The starting design is a helical minibinder of 78 residues that rests its first and third helices against strands and loops of a fibronectin type III domain-containing protein from Sphingobacterium. Every structure and outcome here comes from computer prediction, not from an assay.

Target sequence: MKAKKVILNYADFYDDELNTLAGKVLDCLENHTVFVDLPVAIADLQVQAEDFRSKWQTASNGGSLLQIAMKNDAKALLASSLKDIAFYVNKVAAGSRSLLLSSGLQLEADPKPAKVPNTVTGEQLRDGRQRDQMDVLFKSLGRNHIYEYQIADTVDEQGQPIWDRTFYTSDSRGNVFAPTEPDTVYHLRIRAINNKGAGDWSNIASLKAR

Starting binder: SENADMAKVMLRILRERIAETVRRDPSVEEELQRKLRRAEEAAKTAGESDEGFDRFFLEWQIAAQAANYYLKRARAAE

Predicted starting complex, target first:
Amino acid sequence: MKAKKVILNYADFYDDELNTLAGKVLDCLENHTVFVDLPVAIADLQVQAEDFRSKWQTASNGGSLLQIAMKNDAKALLASSLKDIAFYVNKVAAGSRSLLLSSGLQLEADPKPAKVPNTVTGEQLRDGRQRDQMDVLFKSLGRNHIYEYQIADTVDEQGQPIWDRTFYTSDSRGNVFAPTEPDTVYHLRIRAINNKGAGDWSNIASLKAR
Amino acid sequence: SENADMAKVMLRILRERIAETVRRDPSVEEELQRKLRRAEEAAKTAGESDEGFDRFFLEWQIAAQAANYYLKRARAAE
């Protein structure tokens, strides 16, 4: 199973999130039957978590630059200890989801091995400036994309659009479909293409022409 | 370059579309292969400049539009 491990980097957690996580990890690892050779003793982690929480509360209460710096130092120590524990947990659990979750740490999201575009969102057909036109709308995915959009005005026996019109553009703005037939329902789907390949098709957007 | 890599991806997409169209209507194969060869030739210099990529994109669109038109025609005859 790919990418079954807990998060390793805690330095960028918000203060309240780190405080909550540290408490959960302490509760889960106390008397744990598998994670018994922790690189940071539970008692030491407890002291670090309590010190961070105390300094965090002081810094949040109109804290001086010194108090903020002391909180950040305590945070860095706690985050470093959690990183060491996370390395250990990943090693011992060896991809076991149940063991990983029993640590109280959060699972890392699956890495994305391909760099194809994300799925286009914001897909919409809208009545155009003129009666026989529709605007084709979607959110840009940034520079260096070609967009392929398909339009259908018929469906097959299963109710699936027959994508018989295909258009290409490098610009997310100013895309117009014309001419439309009054009272015909048009369907739209879009995908982006970058230098690594094509992304997935968007959801289908539909509009009845006026 | 990014332009050259984009052209390679686009050519792969075009070849797949042409293959689908020719499966449904073999009579258009010679025309579509001629248009594909023009896009492939333009692709050789697509990475050298934005103008080179624009020339490639034009030839690529001509081929893609022809393939899409013939695919639509073939489906209407079914």

On binder helix 1, Met6, Met10 and Ile13 cover a hydrophobic patch formed by the target's Ile146 and Ile193. Glu2 hydrogen-bonds to target Asn144, and Arg17 forms a salt bridge with target Glu148. On helix 3, Phe57 meets target Ile146, while Trp60 and Ala64 lie against target Tyr168. Throughout, residues numbered above 140 are the target's and the rest are the binder's. Each trial alters the parent, the best design so far.

The first trial, M6I/I13L/R17I, gives a poorer predicted binder. It reshapes two side chains on the hydrophobic patch and removes the charge that pairs with Glu148. The variant cannot be placed reliably on the target, and no single change can be blamed.

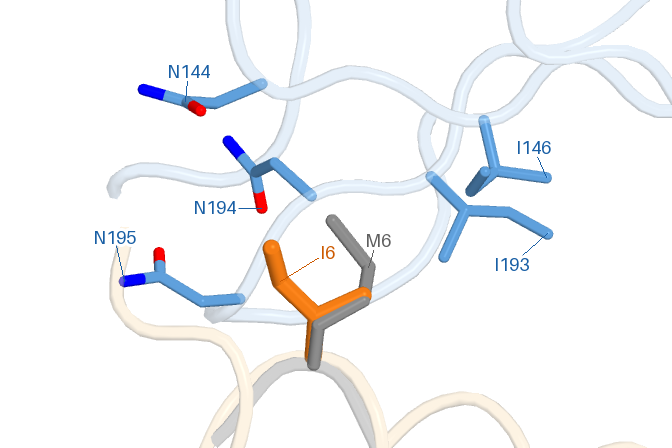
M6I, overlaid on the parent's pose near target Ile146, Ile193 and Asn194, with the old side chain gray, the new one orange and target residues blue. In every panel, a dashed line is a polar contact in that particular model; a bond that most other predictions lack is treated as absent in the text.

R17H makes a far better predicted binder and becomes the parent. The salt bridge to Glu148 goes, and the binder shifts so that His17 and Ile13 touch Tyr168 and Trp60 reaches Ile146, while Glu2 lets go of Asn144. The new nonpolar packing plausibly outweighs the lost contacts.

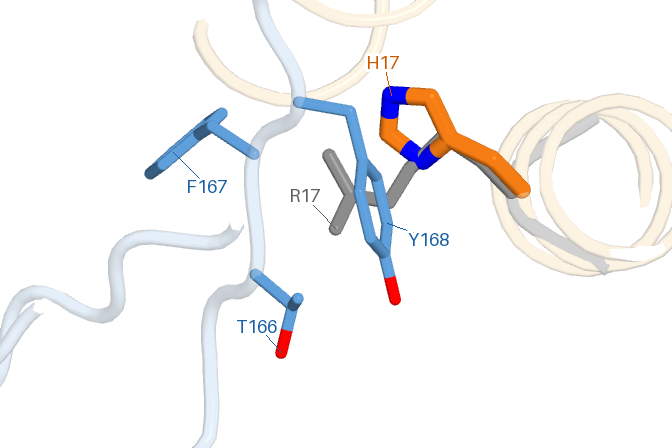
R17H beside target Phe167 and Tyr168, with the old binder overlaid on the new pose.

With N68S, the design is a far poorer predicted binder. The parent's Asn68, on helix 3, lies against Phe167 and hydrogen-bonds to the backbone of Tyr168. Serine may be too short to reach that strand, though there is no dependable pose to show it.

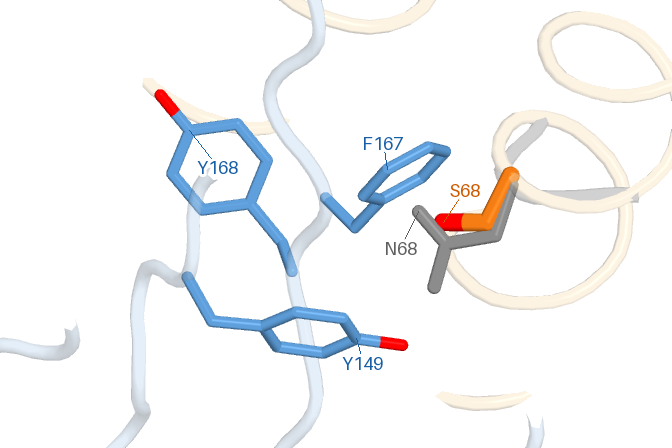
N68S, overlaid on the parent's pose near target Phe167 and Tyr168.

N68Y also yields a far poorer predicted binder, whose placement is uncertain. A ring might seem a good partner for Phe167, but tyrosine is bulky and lacks the amide. Taken with serine, this suggests that the site needs both asparagine's size and its hydrogen bonding.

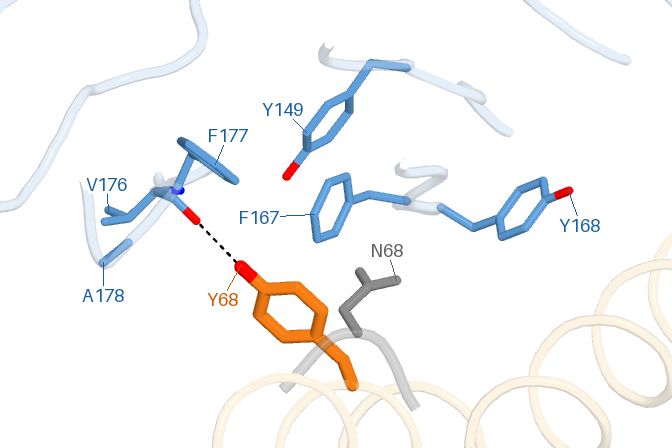
N68Y among target Tyr149, Phe167, Tyr168 and Phe177.

The H17Q variant is a far poorer predicted binder. A flexible amide replaces the ring that rests on Tyr168, and no trustworthy pose emerges. The contacts alone do not explain so large a loss.

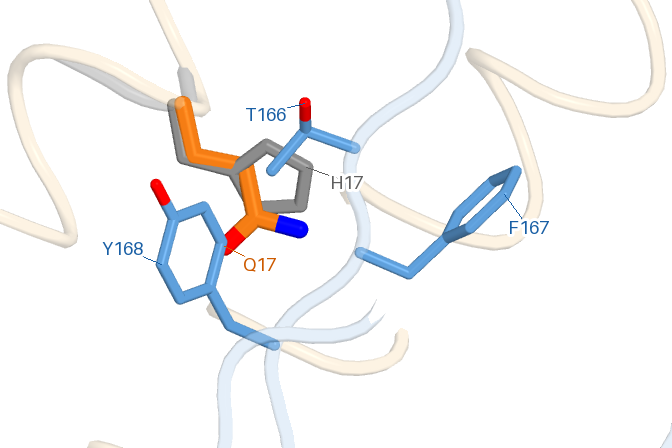
H17Q, overlaid on the parent's pose near target Phe167 and Tyr168.

D5E/I13T/E78K produces a far poorer predicted binder, again without a reliable pose. In the parent, Asp5 only grazes Asn195 and Glu78 has no lasting contact, whereas Ile13 sits among Ile146, Tyr168 and Ile193. A polar threonine in that hydrophobic cluster is the likeliest cause, although the trial does not isolate it.

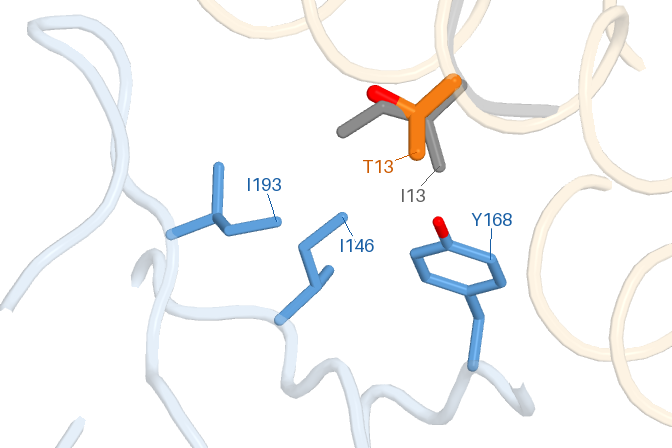
I13T, overlaid on the parent's pose near target Ile146, Tyr168 and Ile193.

A64K/K72F/A76L leaves the design a far poorer predicted binder, with no clear position on the target. The parent's Lys72 runs along Phe167 and Phe177 and hydrogen-bonds to the Val176 backbone, a bond that a phenylalanine side chain cannot make. The two alanines, which brush Tyr168 and Arg165, also become much larger. Any of these changes could contribute.

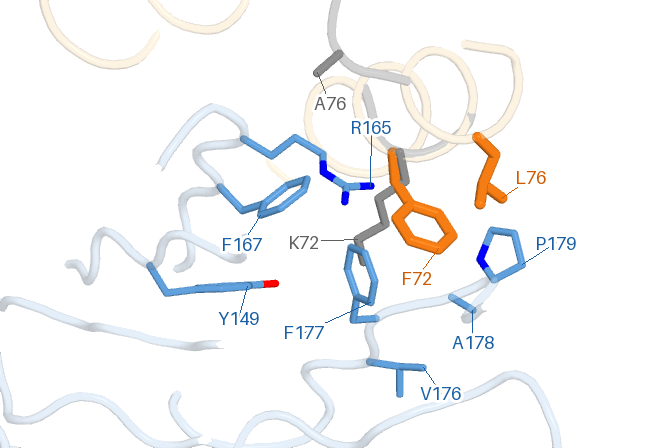
K72F/A76L, overlaid on the parent's pose near target Arg165, Phe167, Val176 and Phe177.

F57R gives a better predicted binder and is carried forward with R17H. Phe57 simply leans on Ser170, in a target loop. Arginine keeps that contact and adds a hydrogen bond to the serine's backbone, while binder Gln65 gains one to Asn175. Loops often expose backbone carbonyls, which may be why a long hydrogen-bond donor suits this spot.

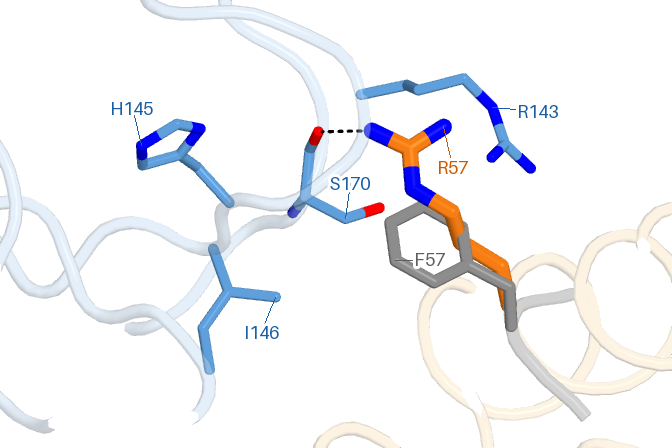
F57R with target Arg143, His145, Ile146 and Ser170.

W60L leaves predicted binding about the same, so the parent keeps tryptophan. Trp60 spans Ile146, Tyr168, Thr169 and Ser170, whereas leucine only skims Ile146 and Ser170. New contacts with the target loop from Arg143 to His145, made by binder Met6, Met10 and Asp50, may compensate.

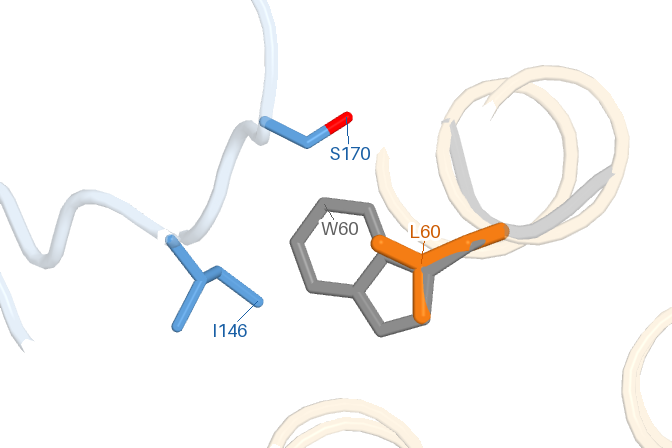
W60L near target Ile146 and Ser170, with the old binder overlaid on the new pose.

M10L/H17N/W60M results in a far poorer predicted binder. The pose is different: residue 10 moves from Ile146 to Tyr168 and Ile193, Asn17 has no stable partner, and Met60 retains only Tyr168. Altering three neighbours of the same hydrophobic surface together may remove what holds the parent's orientation.

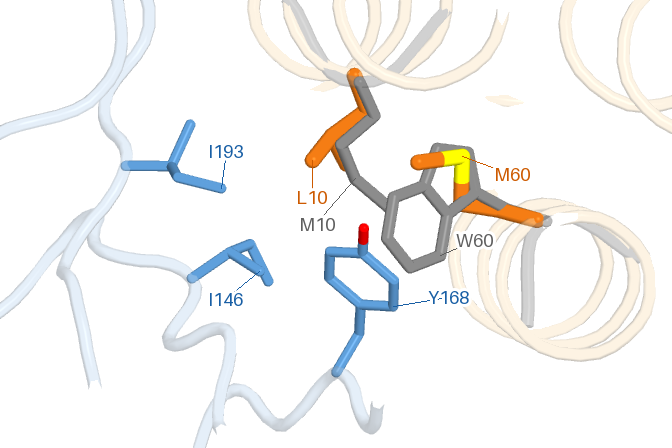
M10L/W60M near target Ile146, Tyr168 and Ile193, with the old binder overlaid on the new pose.

E78Y is neither a better nor a poorer predicted binder, and is not kept. The binder's terminal residue makes no lasting contact in either form. Nearby Arg75 loses its salt bridge to Asp164 and its contact with Arg165, at no evident net cost.

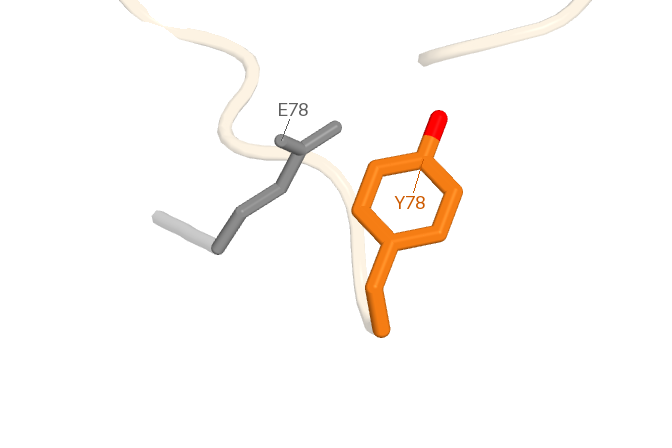
E78Y, with the old binder overlaid on the new pose and no target residue near enough to draw.

F53Y/A64M/K72Q makes a better predicted binder, and all three changes enter the parent. Where Phe53 hardly reaches Arg143, tyrosine lies against it and hydrogen-bonds to its backbone. Met64 packs against Tyr168, which alanine only brushes. Gln72 keeps lysine's contacts with Phe167, Phe177 and Val176 and adds a backbone hydrogen bond to Ala178, in keeping with an amide's ability to both donate and accept. Each change looks useful, but their contributions cannot be separated.

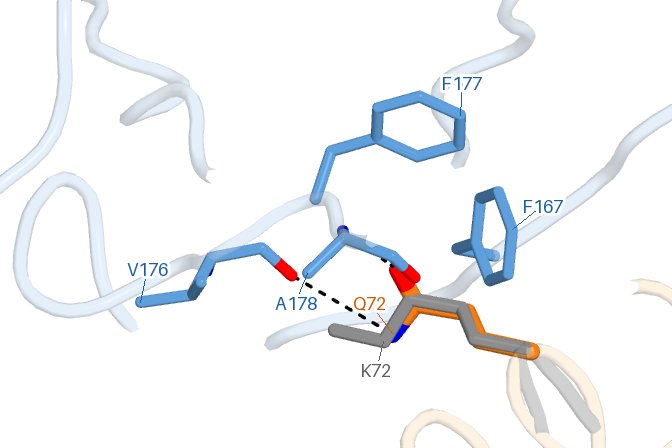
K72Q among target Phe167, Val176, Phe177 and Ala178, with the old binder overlaid on the new pose.

With M10I/N68I/Q72N, the design becomes a far poorer predicted binder. Ile10 still meets Ile146, but Ile68, though it touches Phe167 and Tyr168, cannot make asparagine's hydrogen bond. Asn72, one carbon shorter than glutamine, loses the bonds to Val176 and Ala178, and Tyr53 comes away from Arg143. The lost bonds to the target's backbone are a likely explanation, consistent with the earlier changes at position 68.

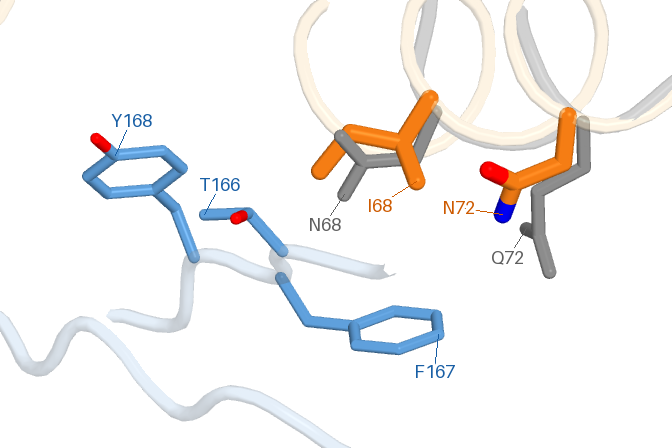
N68I/Q72N near target Thr166, Phe167 and Tyr168, with the old binder overlaid on the new pose.

H17S gives a comparable predicted binder, and histidine stays. Serine scarcely reaches Tyr168, so the histidine ring appears dispensable in this parent. The earlier gain from R17H may therefore owe something to removing arginine. Perhaps long, flexible side chains such as arginine and glutamine fit badly here, though those comparisons involve different parents.

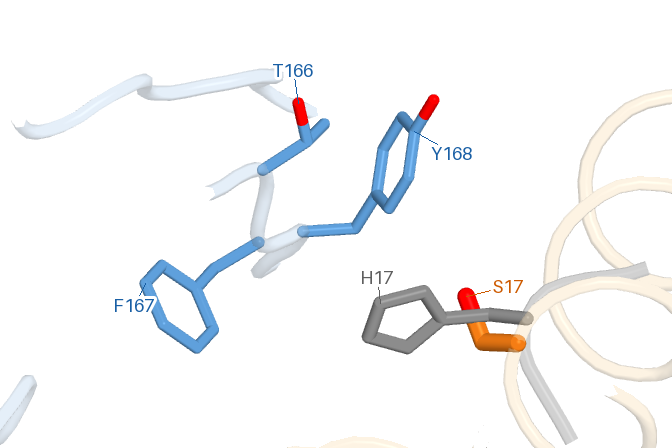
H17S beside target Thr166, Phe167 and Tyr168.

D5E makes little difference to predicted binding and is not adopted. The longer glutamate rests on Asn195 and hydrogen-bonds to it, where aspartate only just reaches. A polar contact at the edge of an interface competes with water, which may be why it adds so little.

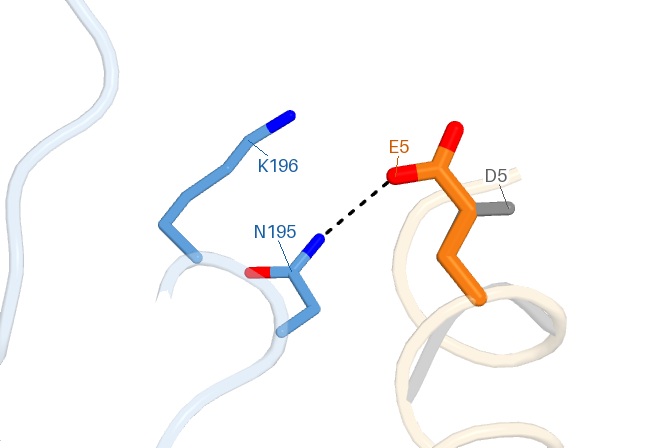
D5E beside target Asn195 and Lys196.

The best design overall carries R17H/F53Y/F57R/A64M/K72Q. It is a far better predicted binder than the start, and its interface is modelled with confidence.

Final binder: SENADMAKVMLRILREHIAETVRRDPSVEEELQRKLRRAEEAAKTAGESDEGYDRFRLEWQIAMQAANYYLQRARAAE

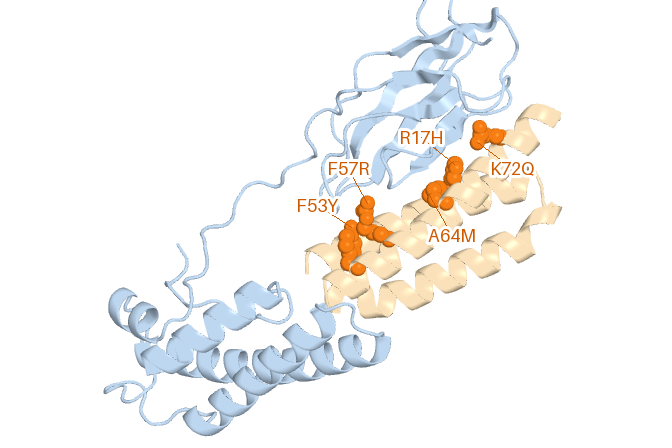
The whole final complex, with the target pale blue, the binder pale orange and the side chains that differ from the start as orange spheres.

Against this target, the predictions favor a helix 3 whose side chains hydrogen-bond to the target's backbone. The clearest case is Asn68, bonded to Tyr168, where both a smaller and a larger replacement cost heavily. Position 57 favors arginine over phenylalanine, and in the final design it reaches the backbones of Arg143, His145 and Ser170. Tyr53 and Gln72 extend this bonding on either side and are favored as a group with Met64.

The predictions also favor nonpolar cover for the target's Ile146, Tyr168 and Ile193, supplied by binder Met6, Met10, Ile13, Trp60 and Met64. Position 60 tolerates leucine, and position 17 does well with histidine or, in the final design, serine. The changes tried alone at positions 5 and 78 offer no gain. The predictions argue against replacing Asn68 and against arginine or glutamine at 17. On the weaker evidence of combined changes, they also disfavor a polar residue at 13 and a side chain at 72 that cannot bond to the target's backbone.